# Changes to an antibody Fv modelled against a Bacteroidota glyoxalase superfamily protein

The target is a Glyoxalase/Bleomycin resistance protein/Dioxygenase superfamily protein from Bacteroidota.

Target sequence: MTINHLNLPVSNVAEATTFFESHFDFKCLETKGDNMIAVLRNPADFTLVLMSSKMNRNENTTYPDAFHIGFILDSTEKVNETFSKLKAGGIQLEREPQKIRDSFGFYFYFGELFIEVAHYLD

Starting Fv, numbered sequentially along each chain, its residues marked VH or VL: VH: QVQLVQSGAEVKKPGASVKVSCKASGYISTLAFIHWVRQAPGQGLEWMGETNLDYDLETYNEKFKGKATMTRDTSTSTAYMELSSLRSEDTAVYYCTIKDGLSQFQRYWGQGTLVTVSS VL: DIVMTQTPLSLSVTPGQPASISCRSSQSLLDIYGNTFLEWYLQKPGQSPKLLIYKVSNRSSGVPDRFSGSGSGTDFTLKISRVEAEDVGVYYCFQEHDDRYTFGQGTKLEIK

Predicted starting complex, target first:
């Protein structure tokens, strides 16, 4: 059993679609409702559904504490390459990739979304 | 499998209204949209609009704004399409169909509902 | 609105012969993400429409491989390599672009 998809509320669906396509190897398969919903898929066949937070049934527009998503890469070199590409793309990055316990990586915010990029060390 | 079962045929007089139901059975994702399509006798298919069963998200063909009202009852997995101020040219078979954004090829059609408007 | 124009509107074919149906849109159906949502449906007499082709060229489940779709931009084609008696009906192209949805006028296929 594997997690097949994530339904992720975001403040701007078009901007988030571009972000995930540019940096995390997703491809947008479909959009609905004048960019209120976008369906993205990566080469691993994982589906990421981006939904405008305007569609939230509750008035809560923030993520719960500690919420984040993580991308685990095959090497420290790929972690550094991802960092450089995000920086060149204008993403605010406060800390360089570094070793933390059994991983090498970094965290950053895309809007309110907290994202981890790491490689697990043996 | 998903099945769409529509309400039975209706005969109406000009100026009346009619409400057609489309009940879905089986699993439907929150990304699924119910589309309404009409076909006048001897004519082609004409798209009327779409609505999501779970979210307040809908799109109407401009031709049918003010004429058609699409609603839903999520608790019964039923979509509704209401036509107001009926005219003889509204005589048609009305289909519901579902497109699921998670499945790129899953299409299910209702059996159609004949609405006859005659004086 | 996007207008979808089918040609021919009627087609009479000897069984075993090929058939080709054209669908032209009034504007490009290629979206900014590189997707084209162009479908082909067959409505057999007395039945609801049935999906044949989705996203230009993908056959729906259970559709014979004698059916194929092709095209890009504004010009799309459905081909039947060898028409059979069961293929009788009306064929529709259908598009989705920027939340706009349009059927073509339909092409009636008959057997000679």
């Amino acid at each position: 059993m594997t997690i097949n998809h994530l339904n992720l509320p975001v403040s701007n669906v078009a901007e988030a679609t571009t972000f995930f396509e540019s940096h995390f190897d997703f491809k947008c398969l479909e959009t609905k409702g004048d960019n209120m919903i976008a369906v993205l898929r990566n080469p691993a066949d994982f589906t990421l559904v981006l939904m405008s937070s305007k569609m939230n049934r509750n008035e809560n527009t923030t993520y719960p504490d500690a919420f984040h998503i993580g991308f685990i890469l095959d090497s420290t070199e790929k972690v550094n390459e991802t960092f450089s590409k995000l920086k060149a793309g204008g993403i605010q990055l406060e800390r360089e990739p570094q070793k933390i316990r059994d991983s090498f990586g970094f965290y950053f915010y895309f809007g309110e979304l907290f994202i981890e990029v790491a490689h697990y060390l043996d | 499998q998903v099945q769409l079962v529509q309400s039975g045929a209706e005969v109406k007089k000009p100026g009346a209204s009619v409400k057609v139901s489309c009940k879905a059975s089986g699993y439907i994702s929150t990304l699924a949209f119910i589309h309404w399509v009409r076909q006048a006798p001897g004519q082609g298919l004409e798209w009327m609009g779409e609505t999501n069963l779970d979210y307040d998200l809908e799109t109407y063909n401009e031709k049918f704004k003010g004429k058609a009202t699409m609603t839903r009852d999520t608790s019964t997995s039923t979509a509704y399409m209401e036509l107001s101020s009926l005219r003889s040219e509204d005589t048609a078979v009305y289909y519901c169909t579902i497109k699921d954004g998670l499945s790129q090829f899953q299409r299910y059609w209702g059996q159609g509902t004949l609405v006859t408007v005659s004086s | 609105d996007i207008v979808m124009t089918q040609t021919p509107l009627s087609l009479s074919v000897t069984p075993g012969q090929p058939a080709s149906i054209s669908c032209r849109s009034s504007q490009s159906l290629l979206d900014i993400y590189g997707n084209t949502f162009l479908e082909w449906y067959l409505q057999k007499p007395g039945q609801s429409p049935k999906l044949l082709i989705y996203k230009v060229s993908n056959r729906s489940s259970g559709v014979p491989d004698r059916f194929s779709g092709s095209g890009s931009g504004t010009d799309f084609t459905l081909k039947i390599s060898r028409v059979e008696a069961e293929d009788v009906g009306v064929y529709y192209c259908f598009q989705e672009h920027d939340d706009r949805y349009t059927f073509g006028q339909g092409t009636k296929l008959e057997i000679k």

All structures and outcomes described here are computed predictions, and real binding may differ.

Variant 1. The change VH D54N neutralizes a CDR-H2 aspartate that only grazes target R57. Predicted binding is essentially unchanged, and the starting design remains the running best. The asparagine makes a backbone hydrogen bond with target R57, and the negative charge seems dispensable here.

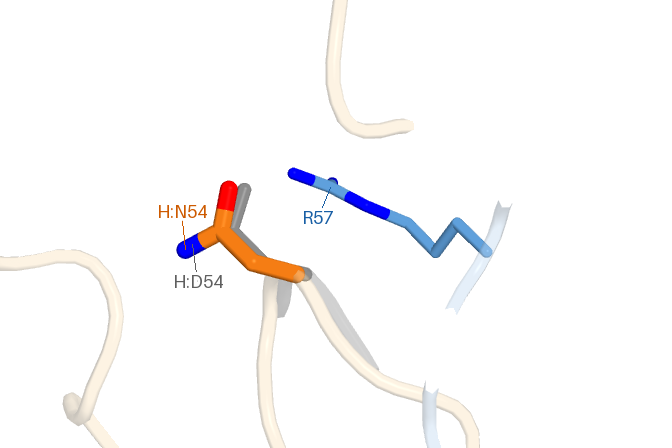
VH D54N beside target R57, with the old side chain in gray, the new one in orange and the target in blue. In every panel, a dashed line is a polar contact in that particular model; the text counts only contacts that most of the models share.

Variant 2. In CDR-H3, VH L102S replaces a leucine in marginal contact with target R41, T47 and V49. Predicted affinity falls sharply, so the leucine stays. The variant cannot be placed reliably on the target. Small, polar serine may fail to cover these strand residues, though such light contacts hardly explain the size of the loss.

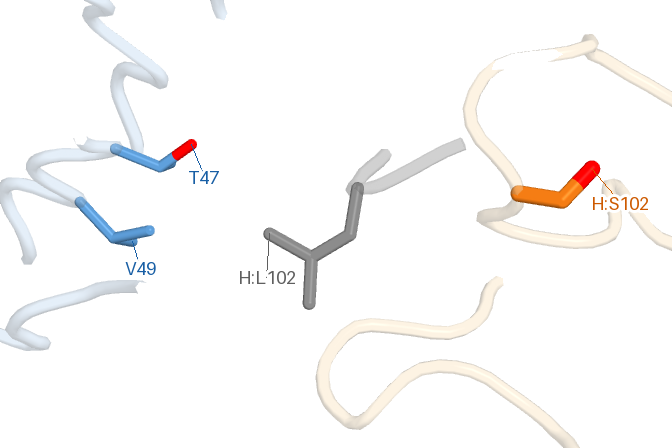
VH L102S, overlaid on the earlier design's pose, with target T47 and V49.

Variant 3. VH F33L and VH L57Y are made together. The CDR-H1 phenylalanine rests against target K32, and the CDR-H2 leucine against target M36, I37 and M55. The pair underperforms badly in silico and is dropped. No dependable binding geometry emerges. Leucine may cover the lysine less well than a ring does, or tyrosine may be too bulky for the nonpolar patch, but neither change is tested alone.

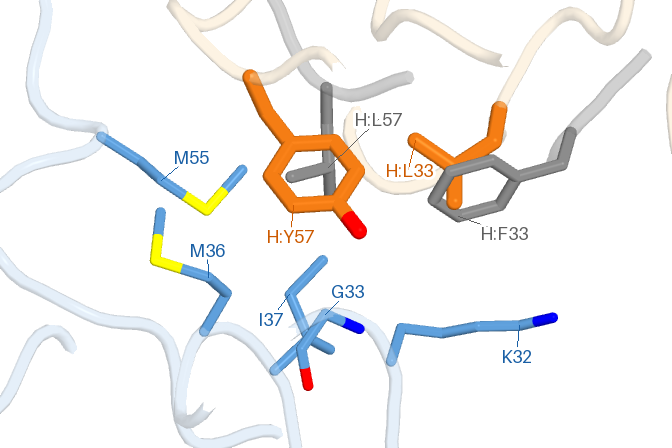
VH F33L and VH L57Y with target K32, G33, M36, I37 and M55.

Variant 4. VL F37L removes a CDR-L1 ring that lies against target L29 and E30. The predicted effect is neutral, and the change is not kept. Leucine only brushes those residues, while VH D54 gains a salt bridge with target R57 and VH L102 settles against target H5. These gains may offset the looser fit.

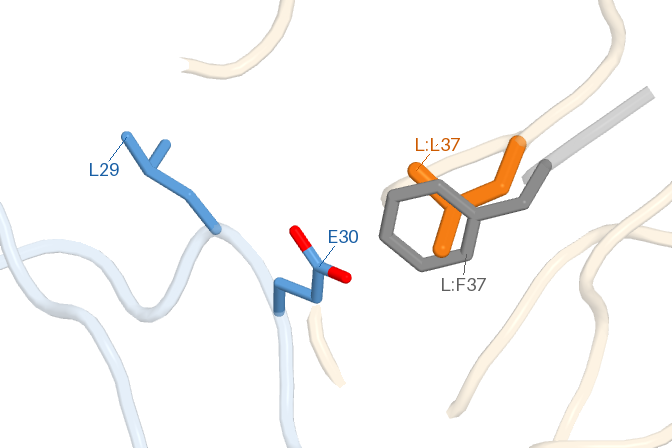
VL F37L with target L29 and E30.

Variant 5. VL D99T alters a CDR-L3 aspartate that contacts target K32 and hydrogen bonds to the backbone of target G33 and D34. Predicted affinity is far lower, and the aspartate is retained. The modelled complex is too uncertain to assign contacts. A carboxylate can accept hydrogen bonds from neighboring backbone amides, an arrangement that threonine probably cannot reproduce.

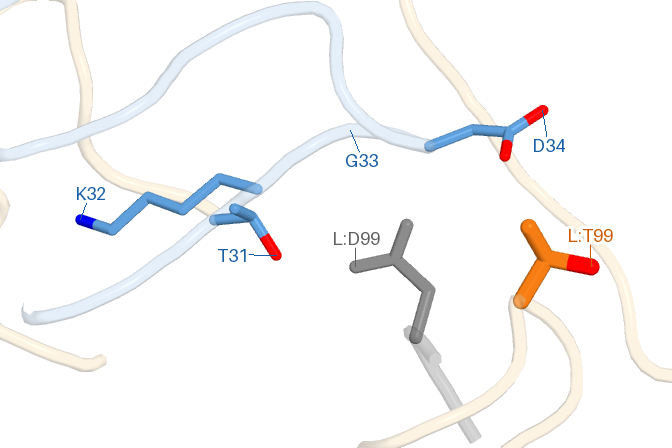
VL D99T with target T31, K32, G33 and D34.

Variant 6. VL D99L puts leucine in place of the same aspartate, which holds the target's K32 to D34 segment. Predicted binding is reduced, though less severely than with threonine, and the starting design still leads. Again the placement is unreliable. Leucine's side chain cannot hydrogen bond, and both results suggest a specific need for the aspartate. Why threonine fares worse is unexplained.

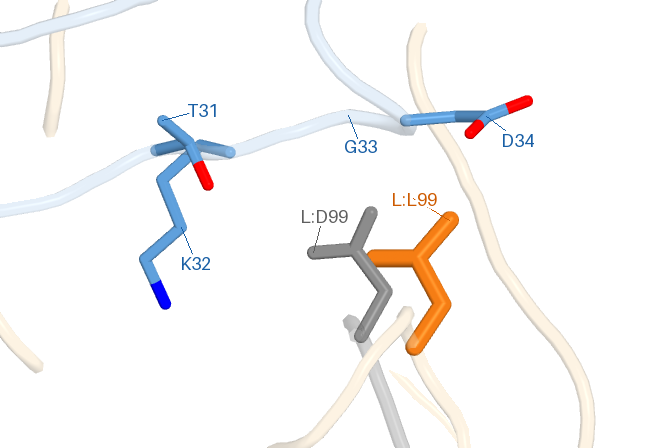
VL D99L with target T31, K32, G33 and D34.

Variant 7. In CDR-L1, VL Y33K exchanges a tyrosine lying across target T17, C28 and T31 for lysine. The variant underperforms the running best in silico and is set aside. Lysine forms a salt bridge with target E21, but VH L57 loses its packing against target M36, as does VL N35 against target L29. An ion pair apparently does not make up for the ring's broad contact.

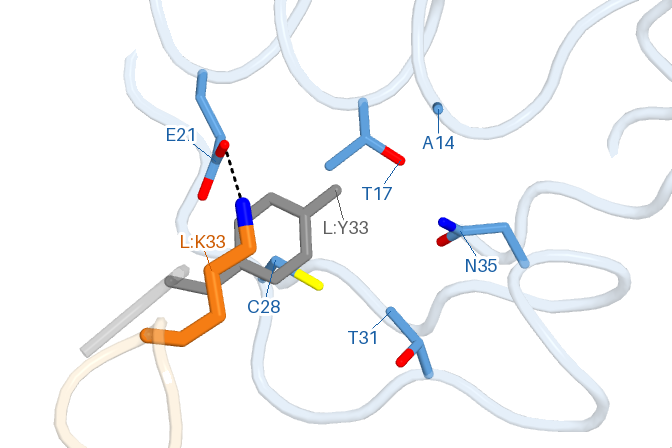
VL Y33K with target residues including T17, E21, C28 and T31.

Variant 8. VH T30Y enlarges a CDR-H1 threonine that has no consistent contact with the target. Predicted affinity rises, making this variant the running best. The tyrosine hydrogen bonds to target N7 and packs against both N7 and M51. Its length probably lets it reach strands that threonine cannot, offering a polar group to the asparagine and a ring to the methionine.

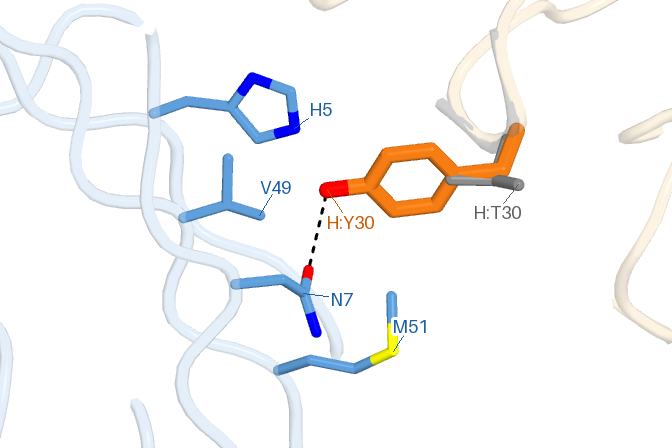
VH T30Y with target H5, N7, V49 and M51.

Variant 9. VH G101I and VL K55R are added to the design carrying VH T30Y. The CDR-H3 glycine has only slight contact with target E30 and V39, as does the CDR-L2 lysine with target L29. The combination outperforms the running best in silico, and both changes are carried forward. Isoleucine fits against target E30, K32 and V39, while arginine lies along target L29 and hydrogen bonds to its backbone. Filling space and adding a hydrogen bond could each help, but their contributions cannot be separated.

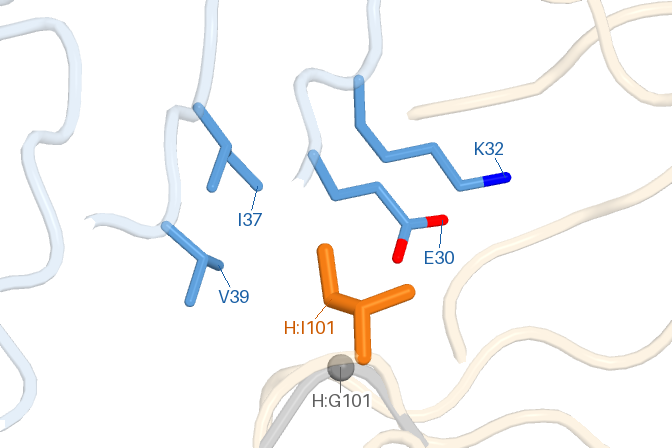
VH G101I with target E30, K32, I37 and V39.

Variant 10. VH N52L replaces a CDR-H2 asparagine that lacks a regular partner on the target. Predicted binding is improved, and the leucine joins the running best. It makes only glancing contact with target I37 and M55. A nonpolar side chain may suit this hydrophobic patch better than an amide, although the contacts explain little.

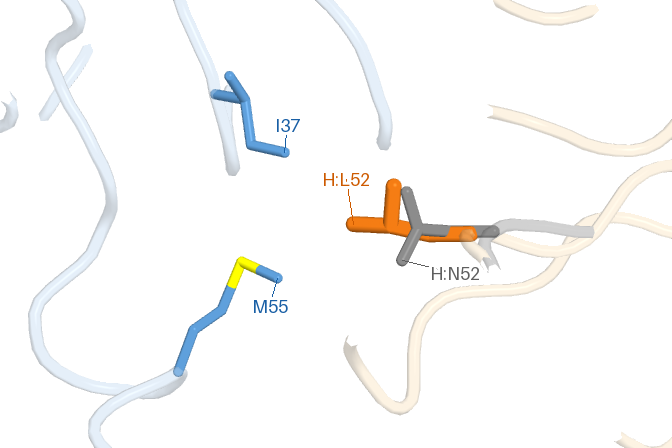
VH N52L with target I37 and M55.

Variant 11. VH Y55R substitutes arginine for a CDR-H2 tyrosine seated against target M51, M55 and R57. Predicted affinity holds about level, so the tyrosine stays. Arginine keeps both methionine contacts and hydrogen bonds to the backbone of target M55, but brings its positive charge near target R57. VH D54 meanwhile gains a salt bridge with that residue. The new attractions and the repulsion may roughly cancel.

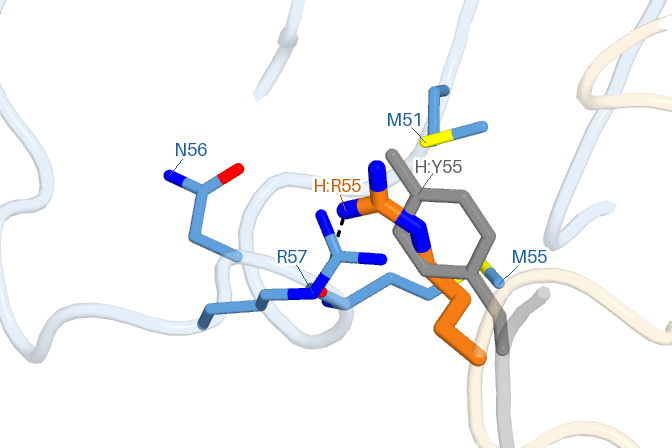
VH Y55R with target M51, M55, N56 and R57.

Variant 12. VL E96K reverses the charge of a CDR-L3 glutamate that sits near the similarly charged target E30. Predicted binding is about the same, and the change is not adopted. Lysine forms a salt bridge with target E30 and a hydrogen bond to the backbone of target T31, but also approaches target K32. With opposite charges so close together on the target, the reversal seems to trade one repulsion for another.

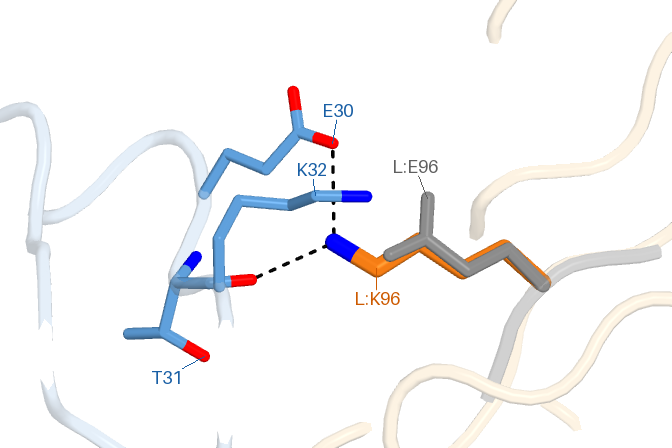
VL E96K with target E30, T31 and K32.

Variant 13. VH L102V shortens the CDR-H3 leucine, which in the running best leans on target H5. The predicted effect is negative, and leucine is kept. Valine makes a backbone hydrogen bond with target R41 but no longer packs against the histidine. Taken with the serine variant, this suggests that the position needs reach as well as nonpolar character.

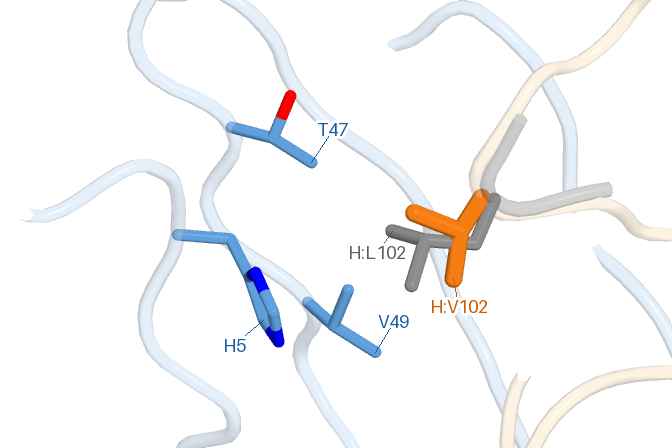
VH L102V with target H5, T47 and V49.

Variant 14. VH L31I is combined with VL Y33G. The CDR-H1 leucine contacts target V49, and the CDR-L1 tyrosine covers target T17, E21, C28 and T31. Predicted affinity is much lower, and neither change is kept. Isoleucine preserves the contact with target V49, whereas glycine scarcely reaches target K27 and C28. VL R55 also loses its hydrogen bond to the backbone of target L29. Removal of the ring is the likelier cause, in line with VL Y33K, but a contribution from VH L31I cannot be excluded.

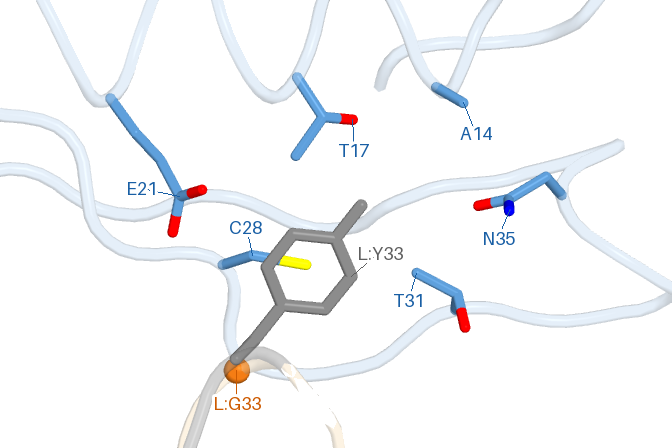
VL Y33G with target residues including T17, E21, C28 and T31.

The best design overall is variant 10, which carries VH T30Y, VH N52L, VH G101I and VL K55R. It far outperforms the starting design in silico, and its interface is predicted with confidence.

Final sequence: VH: QVQLVQSGAEVKKPGASVKVSCKASGYISYLAFIHWVRQAPGQGLEWMGETLLDYDLETYNEKFKGKATMTRDTSTSTAYMELSSLRSEDTAVYYCTIKDILSQFQRYWGQGTLVTVSS VL: DIVMTQTPLSLSVTPGQPASISCRSSQSLLDIYGNTFLEWYLQKPGQSPKLLIYRVSNRSSGVPDRFSGSGSGTDFTLKISRVEAEDVGVYYCFQEHDDRYTFGQGTKLEIK

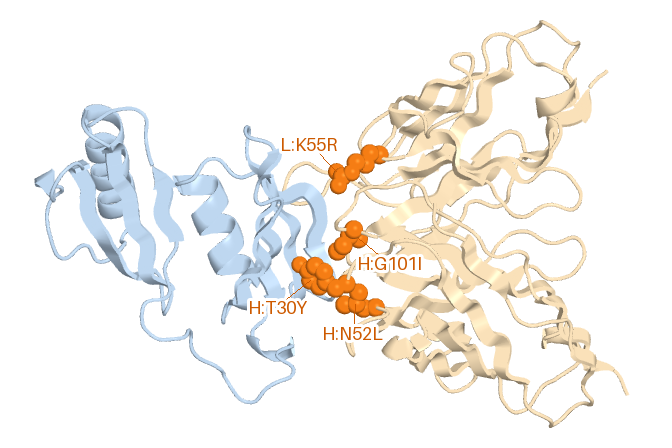
The final complex, with the target in pale blue, the binder in pale orange and side chains that differ from the start as orange spheres.

Against this target, the predictions favor a binder that grips the segment from C28 to D34 with polar groups and covers the surfaces beside it with large side chains. VL N35 and VL R55 hydrogen bond to the backbone at one end of that segment, and VL D99 does so at the other, where aspartate is preferred to both alternatives tried. Target K32 is held by a salt bridge from VH E50, a hydrogen bond from VL Y101 and the ring of VH F33, while target E30 pairs with VH K99.

Around this core, the predictions favor tyrosine at VL 33, over target T17, E21, C28 and T31, and at VH 30, reaching target N7 and M51. They favor leucine at VH 102, against target H5, and at VH 52, near the target I37 and M55 patch that VH L57 also covers. Isoleucine at VH 101 and arginine at VL 55 are supported only as a pair.

Predicted binding suffers when VH L102 is shortened, when VL Y33 loses its ring, when VL D99 loses its carboxylate, or when VH F33L is combined with VH L57Y. Leucine at VL 37 and the charge changes tried at VH 54, VH 55 and VL 96 are tolerated without predicted gain, so a new salt bridge alone is a poor guide to improvement on this surface.